Target, the calcium-binding protein CcbP: MTDRDEEREERIEMEIIVDAYTQDEQAVGWITYLEETMDFPFEVQCIEELEVSPLKKGETVRVLGMPSVEPSLRQQFVTIEWNDRKLGVPLKQLEPVEASDDTEQAVSDWHYWLNR

Starting binder, a nanobody: DVQLVESGGGLVQAGGSLRLSCAASGFSIGGLAAYWGRQAPGKGREWVSGIFGDKGSTAYASSVKGRFTISRDNAKNTLYLQMNNLKPEDTALYYCAKYVKENGRLKLYWGQGTQVTVSS

The predicted pose of the binder on its target:
């Protein structure tokens, strides 16, 4: 466990999911943190191909925001611009490209949460 | 002085409707997420519905989807829950919650709740 992992764990427990005991409450904390912390728009690269998404590994797209979806601890979605259309894709398959420090923190915190 | 005050609860017959209000003071109801939860006697808390971000994206628990509508009026600084086709299992203390950013950190504030009782 690195010092960054301890700082990230504290941010998750004391800010993102604070006072949240149910999965839905925790998911609301995550939606809130991600939406507030990521600086839209920003560029991402696809790092994993998924059946539910048309993105190919290495493809660069622009994230525009977060779509309306039911809260989930398993998936967080972002809205991308793809082939002149807007499309929701899983944040797990994306990595920021030269994004702000806050945006990189938010995305890395979500990847960390998924692999706990 | 940060405060959330719920109102609009009461006794209603099954199939009826109620509109709950959550008035915020000391901060804006807009922006960060706000939501309704409920707790029935002897049961755990249940998240009911939330409204997220400046665009006002909404989500609902499966148990209330299609019957409940969350909305937000920034001019009145109030969060609403329109509850239609109420069922006895909707009987609970309903409370609102709001995320606020203070000193660069997210904080969650809670109201004290308003009782909804649905009779058969």
């Amino acid at each position: 466990m690195t010092d960054r992992d301890e700082e990230r764990e504290e941010r998750i427990e004391m800010e993102i999911i604070v006072d949240a005991y149910t999965q839905d409450e925790q998911a609301v904390g995550w939606i809130t943190y991600l939406e507030e912390t990521m600086d839209f728009p920003f560029e991402v690269q696809c790092i994993e191909e998924l059946e539910v998404s048309p993105l190919k590994k290495g493809e660069t797209v622009r994230v525009l925001g977060m779509p309306s979806v039911e809260p989930s601890l398993r998936q967080q979605f972002v809205t991308i611009e793809w082939n002149d259309r807007k499309l929701g894709v899983p944040l797990k398959q994306l990595e920021p490209v030269e994004a702000s420090d806050d945006t990189e923190q938010a995305v890395s915190d979500w990847h960390y949460w998924l692999n706990r | 002085d940060v405060q959330l005050v719920e109102s609009g609860g009461g006794l209603v017959q099954a199939g009826g409707s109620l509109r709950l209000s959550c008035a915020a003071s000391g901060f804006s109801i807009g922006g960060l997420a706000a939501y309704w939860g409920r707790q029935a006697p002897g049961k755990g808390r249940e998240w009911v519905s939330g409204i997220f971000g400046d665009k006002g994206s909404t989500a609902y628990a499966s148990s209330v989807k299609g019957r409940f509508t969350i909305s937000r009026d920034n001019a009145k600084n109030t969060l609403y829950l329109q509850m239609n086709n109420l069922k006895p299992e909707d009987t609970a203390l309903y409370y609102c919650a709001k995320y606020v950013k203070e000193n660069g950190r997210l904080k969650l504030y809670w109201g004290q709740g308003t009782q909804v009782t649905v009779s058969s």

The site was an acidic, largely helical surface. Its centre, target Val28 and Thr32, was flanked by Glu15, Glu25 and Glu36 and by loops around Asp19 and Pro71. The nanobody reached it with all three CDRs and with framework residues such as Arg45 and Trp47. Numbering runs sequentially along each chain and follows no antibody scheme. Every structure and outcome here was predicted by a model, and none was measured.

The first trial combined p.Ala33His in CDR1 with p.Tyr99Gln in CDR3. Ala33 had grazed target Val28 and Thr32, while Tyr99 lay against Val28, Gly29 and Thr32. Once edited, the binder was predicted to grip far more loosely than the starting baseline. No reliable pose emerged; losing aromatic cover over the helix may have hurt, but the edits could not be separated.

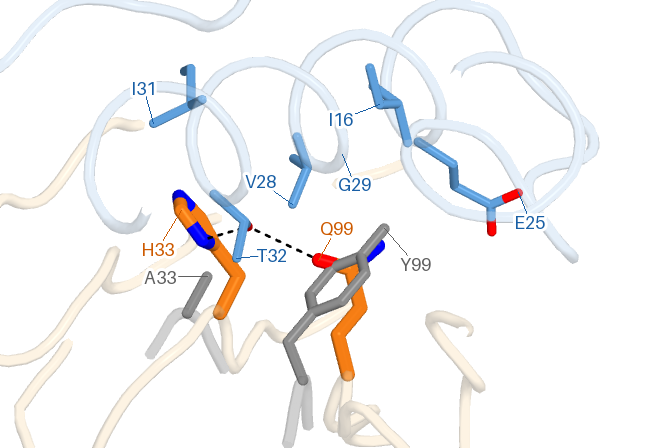
Edits p.Ala33His and p.Tyr99Gln near target Val28, Gly29 and Thr32, with old side chains gray, new ones orange and target residues blue. The close-ups each come from a single predicted structure, whose polar contacts are dashed; the discussion ignores those that don't recur across predictions.

Trial 2 made p.Phe52Leu in CDR2, where the ring had rested on target Val28. In a word, the prediction was better. Leucine reached target Ile31 and Pro71 as well as Val28, and the backbone of binder Asp54 gained a hydrogen bond to target Glu35. The smaller side chain probably let the loop settle closer. This became the baseline.

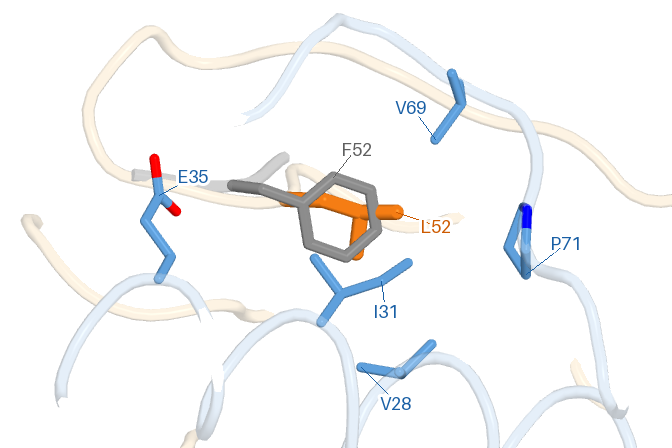
Edit p.Phe52Leu among target Val28, Ile31 and Pro71.

Trial 3 tried p.Leu32Trp in CDR1, replacing a leucine seated on target Thr32 and Glu36. Following this edit, the binder was expected to bind far less tightly. It could not be placed with confidence, perhaps because the indole was too bulky.

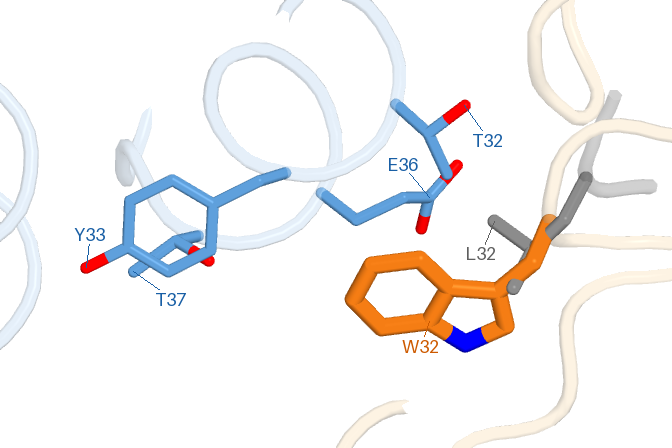
Edit p.Leu32Trp beside target Thr32 and Glu36.

Trial 4 paired p.Leu106Val and p.Leu108Phe in CDR3. Leu106 had contacted target Glu15, Thr32 and Tyr33, its backbone hydrogen-bonded to Glu15; Leu108 only brushed Val18 and Asp19. The computed result was much weaker binding. There was no dependable pose, and either valine's shorter reach or phenylalanine's bulk could have been responsible.

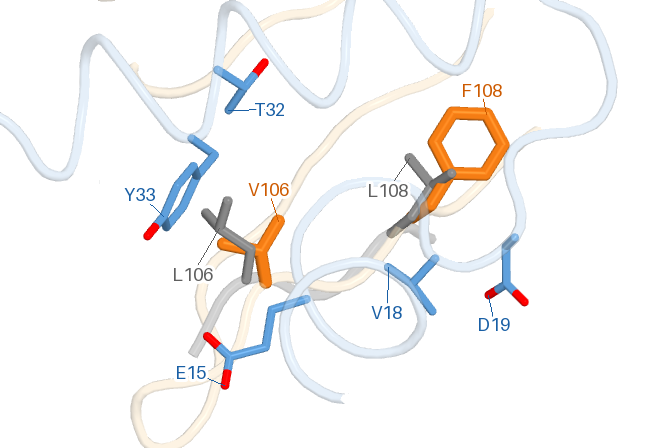
Edits p.Leu106Val and p.Leu108Phe with target Glu15, Val18, Asp19 and Tyr33.

Trial 5, p.Leu52Ile, changed the leucine lying against target Val28, Ile31 and Pro71. With it made, the predicted grip was about as tight as the baseline's. Isoleucine kept Ile31 and Pro71, though both it and binder Tyr99 lost Val28. Either aliphatic shape apparently served, and leucine stayed.

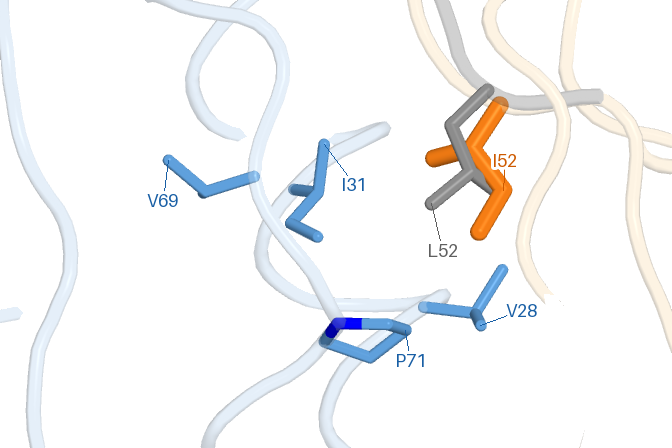
Edit p.Leu52Ile among target Val28, Ile31 and Pro71.

Trial 6 made p.Lys101Asn in CDR3, where lysine had leaned on target Glu36 and formed a salt bridge with it. The prediction, in a word, was worse. Asparagine offered Glu36 only a hydrogen bond, and CDR2 lost contacts with target Pro71 and Glu35. A neutral amide was probably a poor substitute for the charge pair.

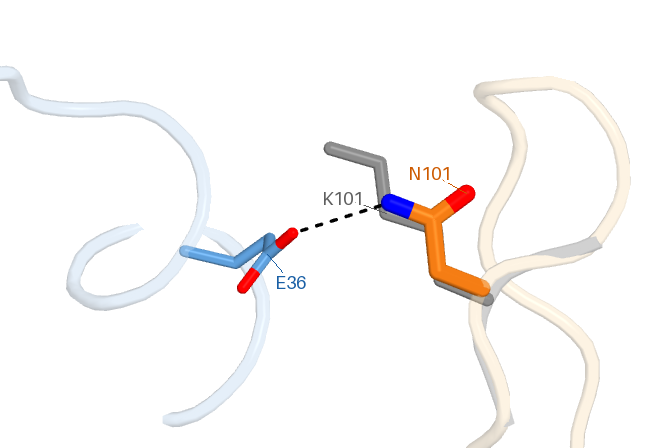
Edit p.Lys101Asn beside target Glu36.

Trial 7 combined p.Leu32Asn and p.Leu106Tyr. Both leucines had touched target Thr32, the former also Glu36 and the latter Glu15 and Tyr33. After these edits, modelled binding was far less tight. Both new residues hydrogen-bonded to Glu36, but Tyr106 kept none of the leucine's contacts, suggesting that polar bonds could not repay the lost packing.

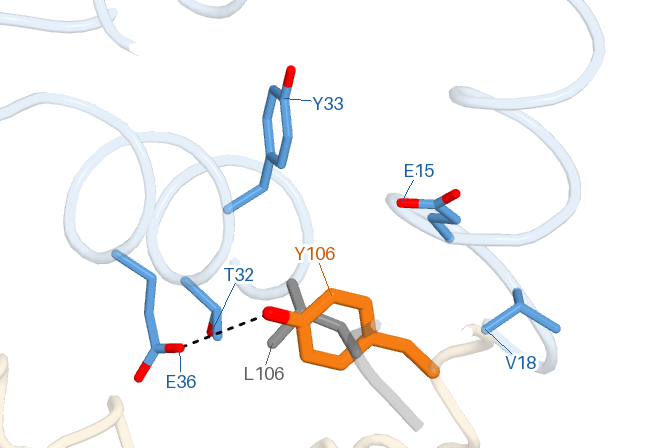
Edit p.Leu106Tyr with target Glu15, Thr32, Tyr33 and Glu36.

Trial 8 took p.Leu106Tyr alone, again replacing the leucine against target Glu15, Thr32 and Tyr33. The calculation gave much weaker binding. No convincing pose remained, so tyrosine was damaging by itself, probably because this spot fitted leucine's shape closely.

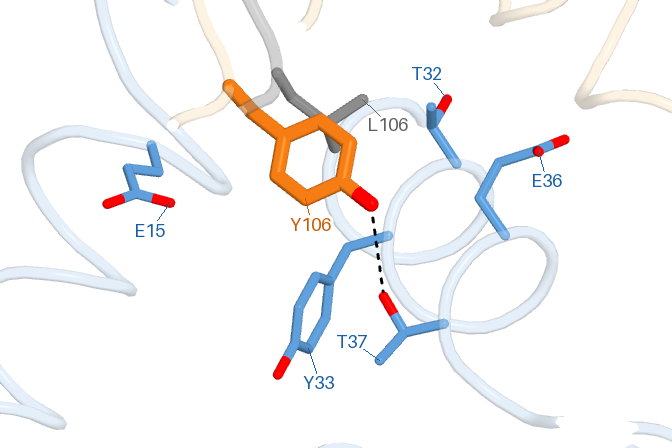
Edit p.Leu106Tyr near target Glu15, Tyr33 and Thr37.

Trial 9 made p.Leu32Gly and p.Ala33Leu. Leu32 had covered target Thr32 and Glu36, while Ala33 scarcely reached Val28 and Thr32. Once both were in, the binder was expected to grip far more loosely. Leu33 met target Val28 and Ile31, but Gly32 made little contact and the pose shifted, taking binder Trp47 off target Glu25 and Val28. Moving the bulk along CDR1 seemed to unseat the framework.

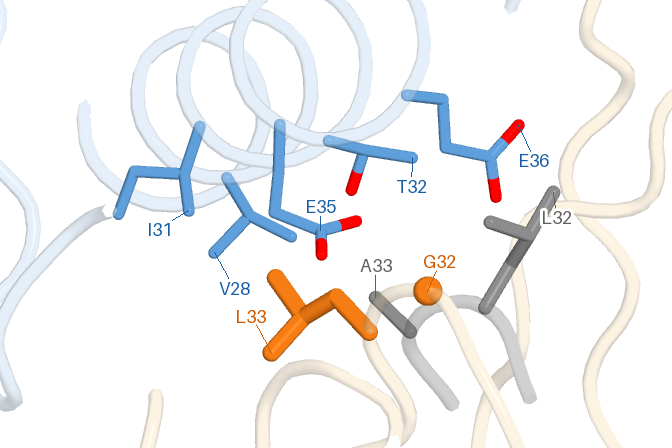
Edits p.Leu32Gly and p.Ala33Leu over target Val28, Ile31, Thr32 and Glu36.

Trial 10 joined p.Lys101Ser to p.Leu106Gln, replacing the salt-bridge partner of target Glu36 and the leucine on Glu15, Thr32 and Tyr33. I would sum up the prediction as far worse. The model found no trustworthy pose, plausibly because charge pairing and nonpolar packing were removed together.

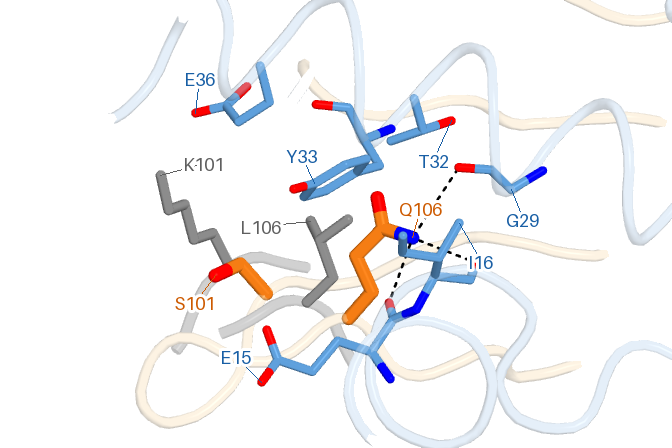
Edits p.Lys101Ser and p.Leu106Gln with target Glu15, Thr32, Tyr33 and Glu36.

Trial 11 combined p.Ala33His, at the light contact with target Val28 and Thr32, and p.Ala59Leu, at a CDR2 contact with Pro71. Following these edits, the binder was predicted to bind less tightly. His33 gained packing and a hydrogen bond to Thr32, and Leu59 lay on target Ser68 and Val69, but binder Leu52 lost Val28 and Pro71. The added bulk may have propped it away.

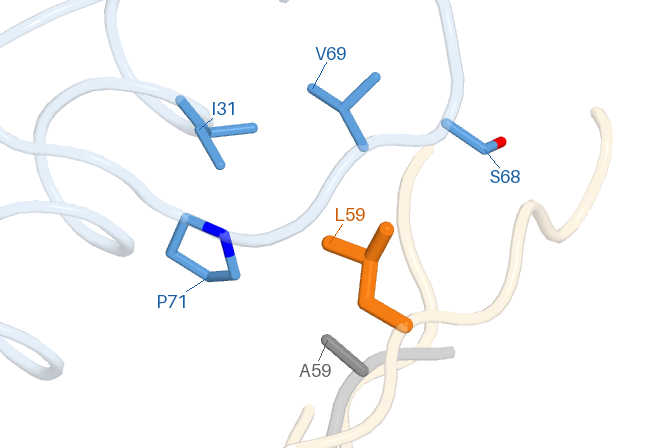
Edit p.Ala59Leu beside target Ser68, Val69 and Pro71.

Trial 12 made p.Asp54His and p.Ala59Thr in CDR2. Asp54 had hydrogen-bonded to target Glu35 through its backbone, and Ala59 touched Pro71. Computed binding was essentially unaltered. The old contacts survived, with added packing from His54 on Glu35 and Thr59 on target Glu70. That brought no evident benefit, and neither edit was kept.

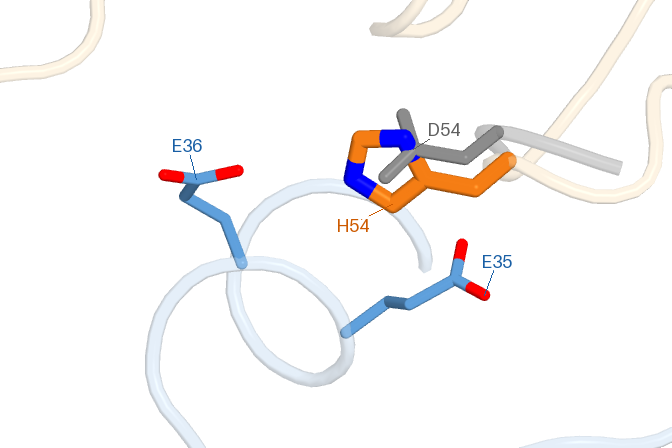
Edit p.Asp54His beside target Glu35 and Glu36.

Trial 13, p.Ala33Gly, removed the methyl that skimmed target Val28 and Thr32. With that done, the predicted grip was looser than the baseline's. Binder Tyr99 gained a hydrogen bond to the backbone of target Gly29, but binder Trp47 lost target Glu25, and Asp54 its bond to Glu35. So faint a contact hardly explained the result; glycine may have made CDR1 too flexible.

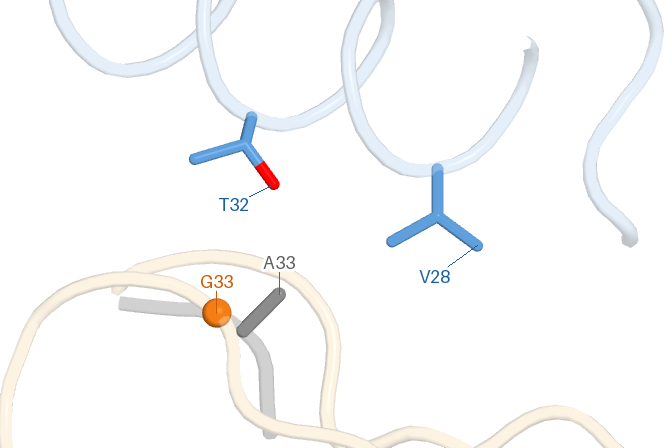
Edit p.Ala33Gly over target Val28 and Thr32.

Trial 14 paired p.Asp54Arg with p.Leu108Lys. The aspartate had offered target Glu35 only its backbone, and the leucine lay at the fringe of Val18 and Asp19. The prediction came down to one word: better. Arg54 kept the backbone bond, lay against Glu35 and took over the salt bridge to target Glu36 from binder Lys101. Lys108 rested on Val18 and hydrogen-bonded to its backbone, while binder Tyr35 and Tyr99 gained hydrogen bonds to target Glu25 and the Ile16 backbone, respectively. Positive charge likely suited this acidic surface, though neither edit could be credited alone. Both entered the baseline.

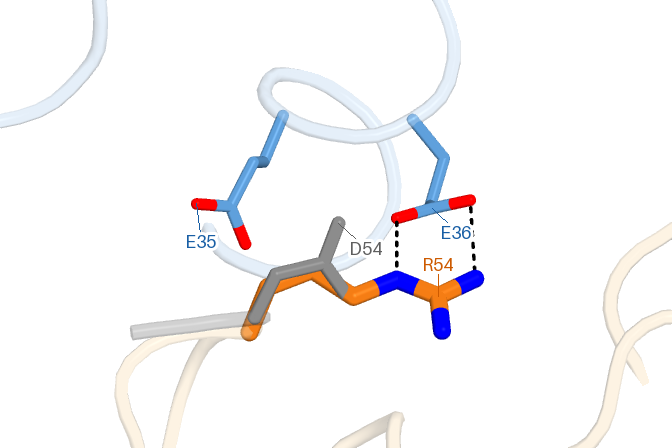
Edit p.Asp54Arg beside target Glu35 and Glu36.

Trial 15 made p.Lys108Ala, trimming the side chain that held target Val18. After this edit, the binder was expected to bind far less tightly. Alanine made no lasting contact, and binder Tyr35 lost its hydrogen bond to target Glu25. Lysine's reach and charge probably anchored this edge of the interface.

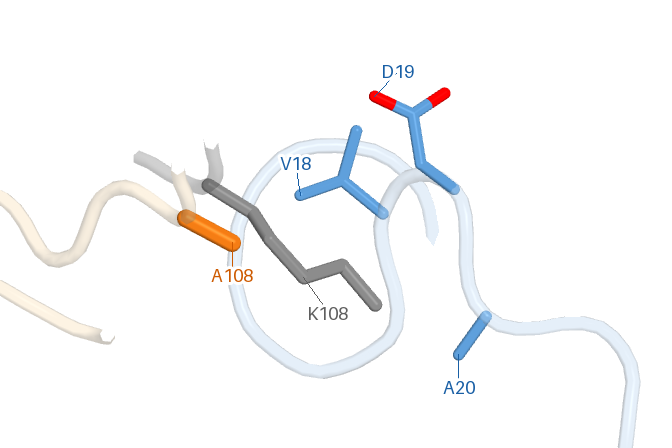
Edit p.Lys108Ala near target Val18, Asp19 and Ala20.

Trial 16 tried p.Ser57Gln in CDR2, where serine by then sat against target Pro71. The computed result was tighter binding. Glutamine kept Pro71, added target Ser68 and hydrogen-bonded to the backbone of Pro67, presumably spanning a gap that serine could not. The edit joined the baseline.

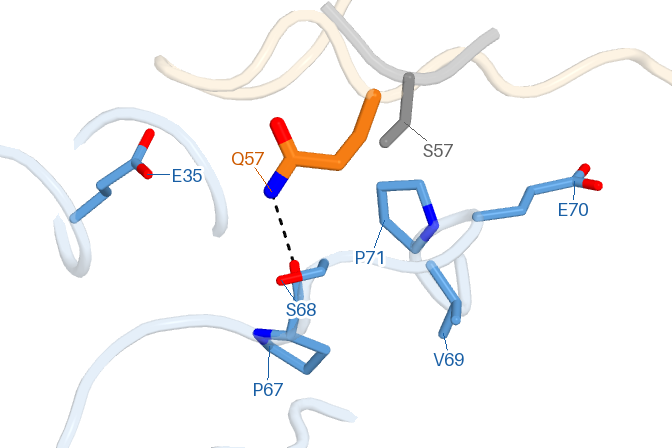
Edit p.Ser57Gln with target Pro67, Ser68 and Pro71.

Trial 17 combined p.Tyr35His in CDR1 with p.Lys108Tyr. Tyr35 had touched target Val28 and hydrogen-bonded to Glu25, while Lys108 now bonded to the backbones of Val18 and Asp19. Once these edits were made, the modelled grip was far looser. His35 kept only Val28; Tyr108 lay along target Val18 to Ala20 and bonded to Glu25, but lacked the backbone bonds. Losing those, the charge or Tyr35's reach could each have contributed.

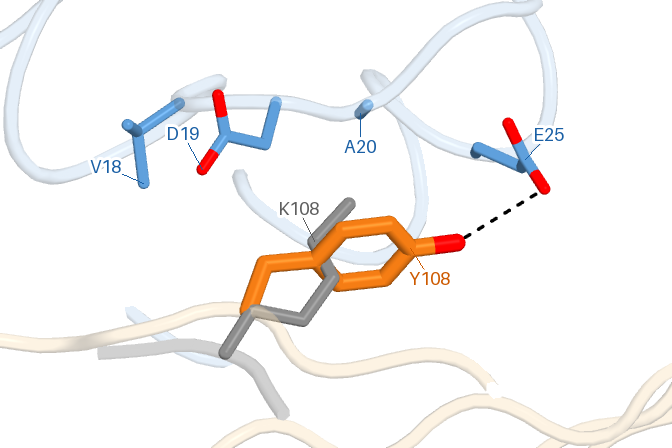
Edit p.Lys108Tyr with target Val18, Asp19, Ala20 and Glu25.

The best design carried p.Phe52Leu, p.Asp54Arg, p.Ser57Gln and p.Leu108Lys. Its interface was confidently modelled, and it was predicted to bind far better than the start.

Final sequence: DVQLVESGGGLVQAGGSLRLSCAASGFSIGGLAAYWGRQAPGKGREWVSGILGRKGQTAYASSVKGRFTISRDNAKNTLYLQMNNLKPEDTALYYCAKYVKENGRLKKYWGQGTQVTVSS

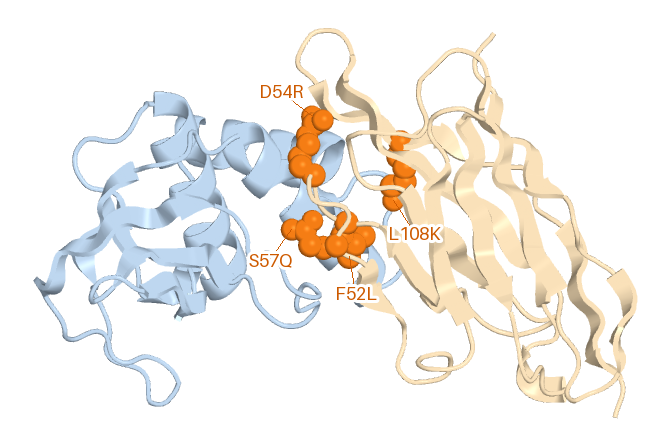
The whole final complex, with the target pale blue, the binder pale orange and side chains that differ from the start as orange spheres.

The predictions favored a snug nonpolar centre with long polar or basic side chains around it. In the binder, that meant leucine or isoleucine at 52 against target Ile31 and Pro71, leucines at 32 and 106 around target Thr32, and alanine at 33. Binder Tyr35, Trp47 and Tyr99 covered target Val28, though none was tested alone. At the rim, the predictions favored a cation at binder 54 or 101 for target Glu36, and lysine at 108 and glutamine at 57 to reach the target's loop backbones. They argued against large aromatics at 32 or 106, glycine at 33, truncating Lys108, and leaving target Glu36 without a positive partner.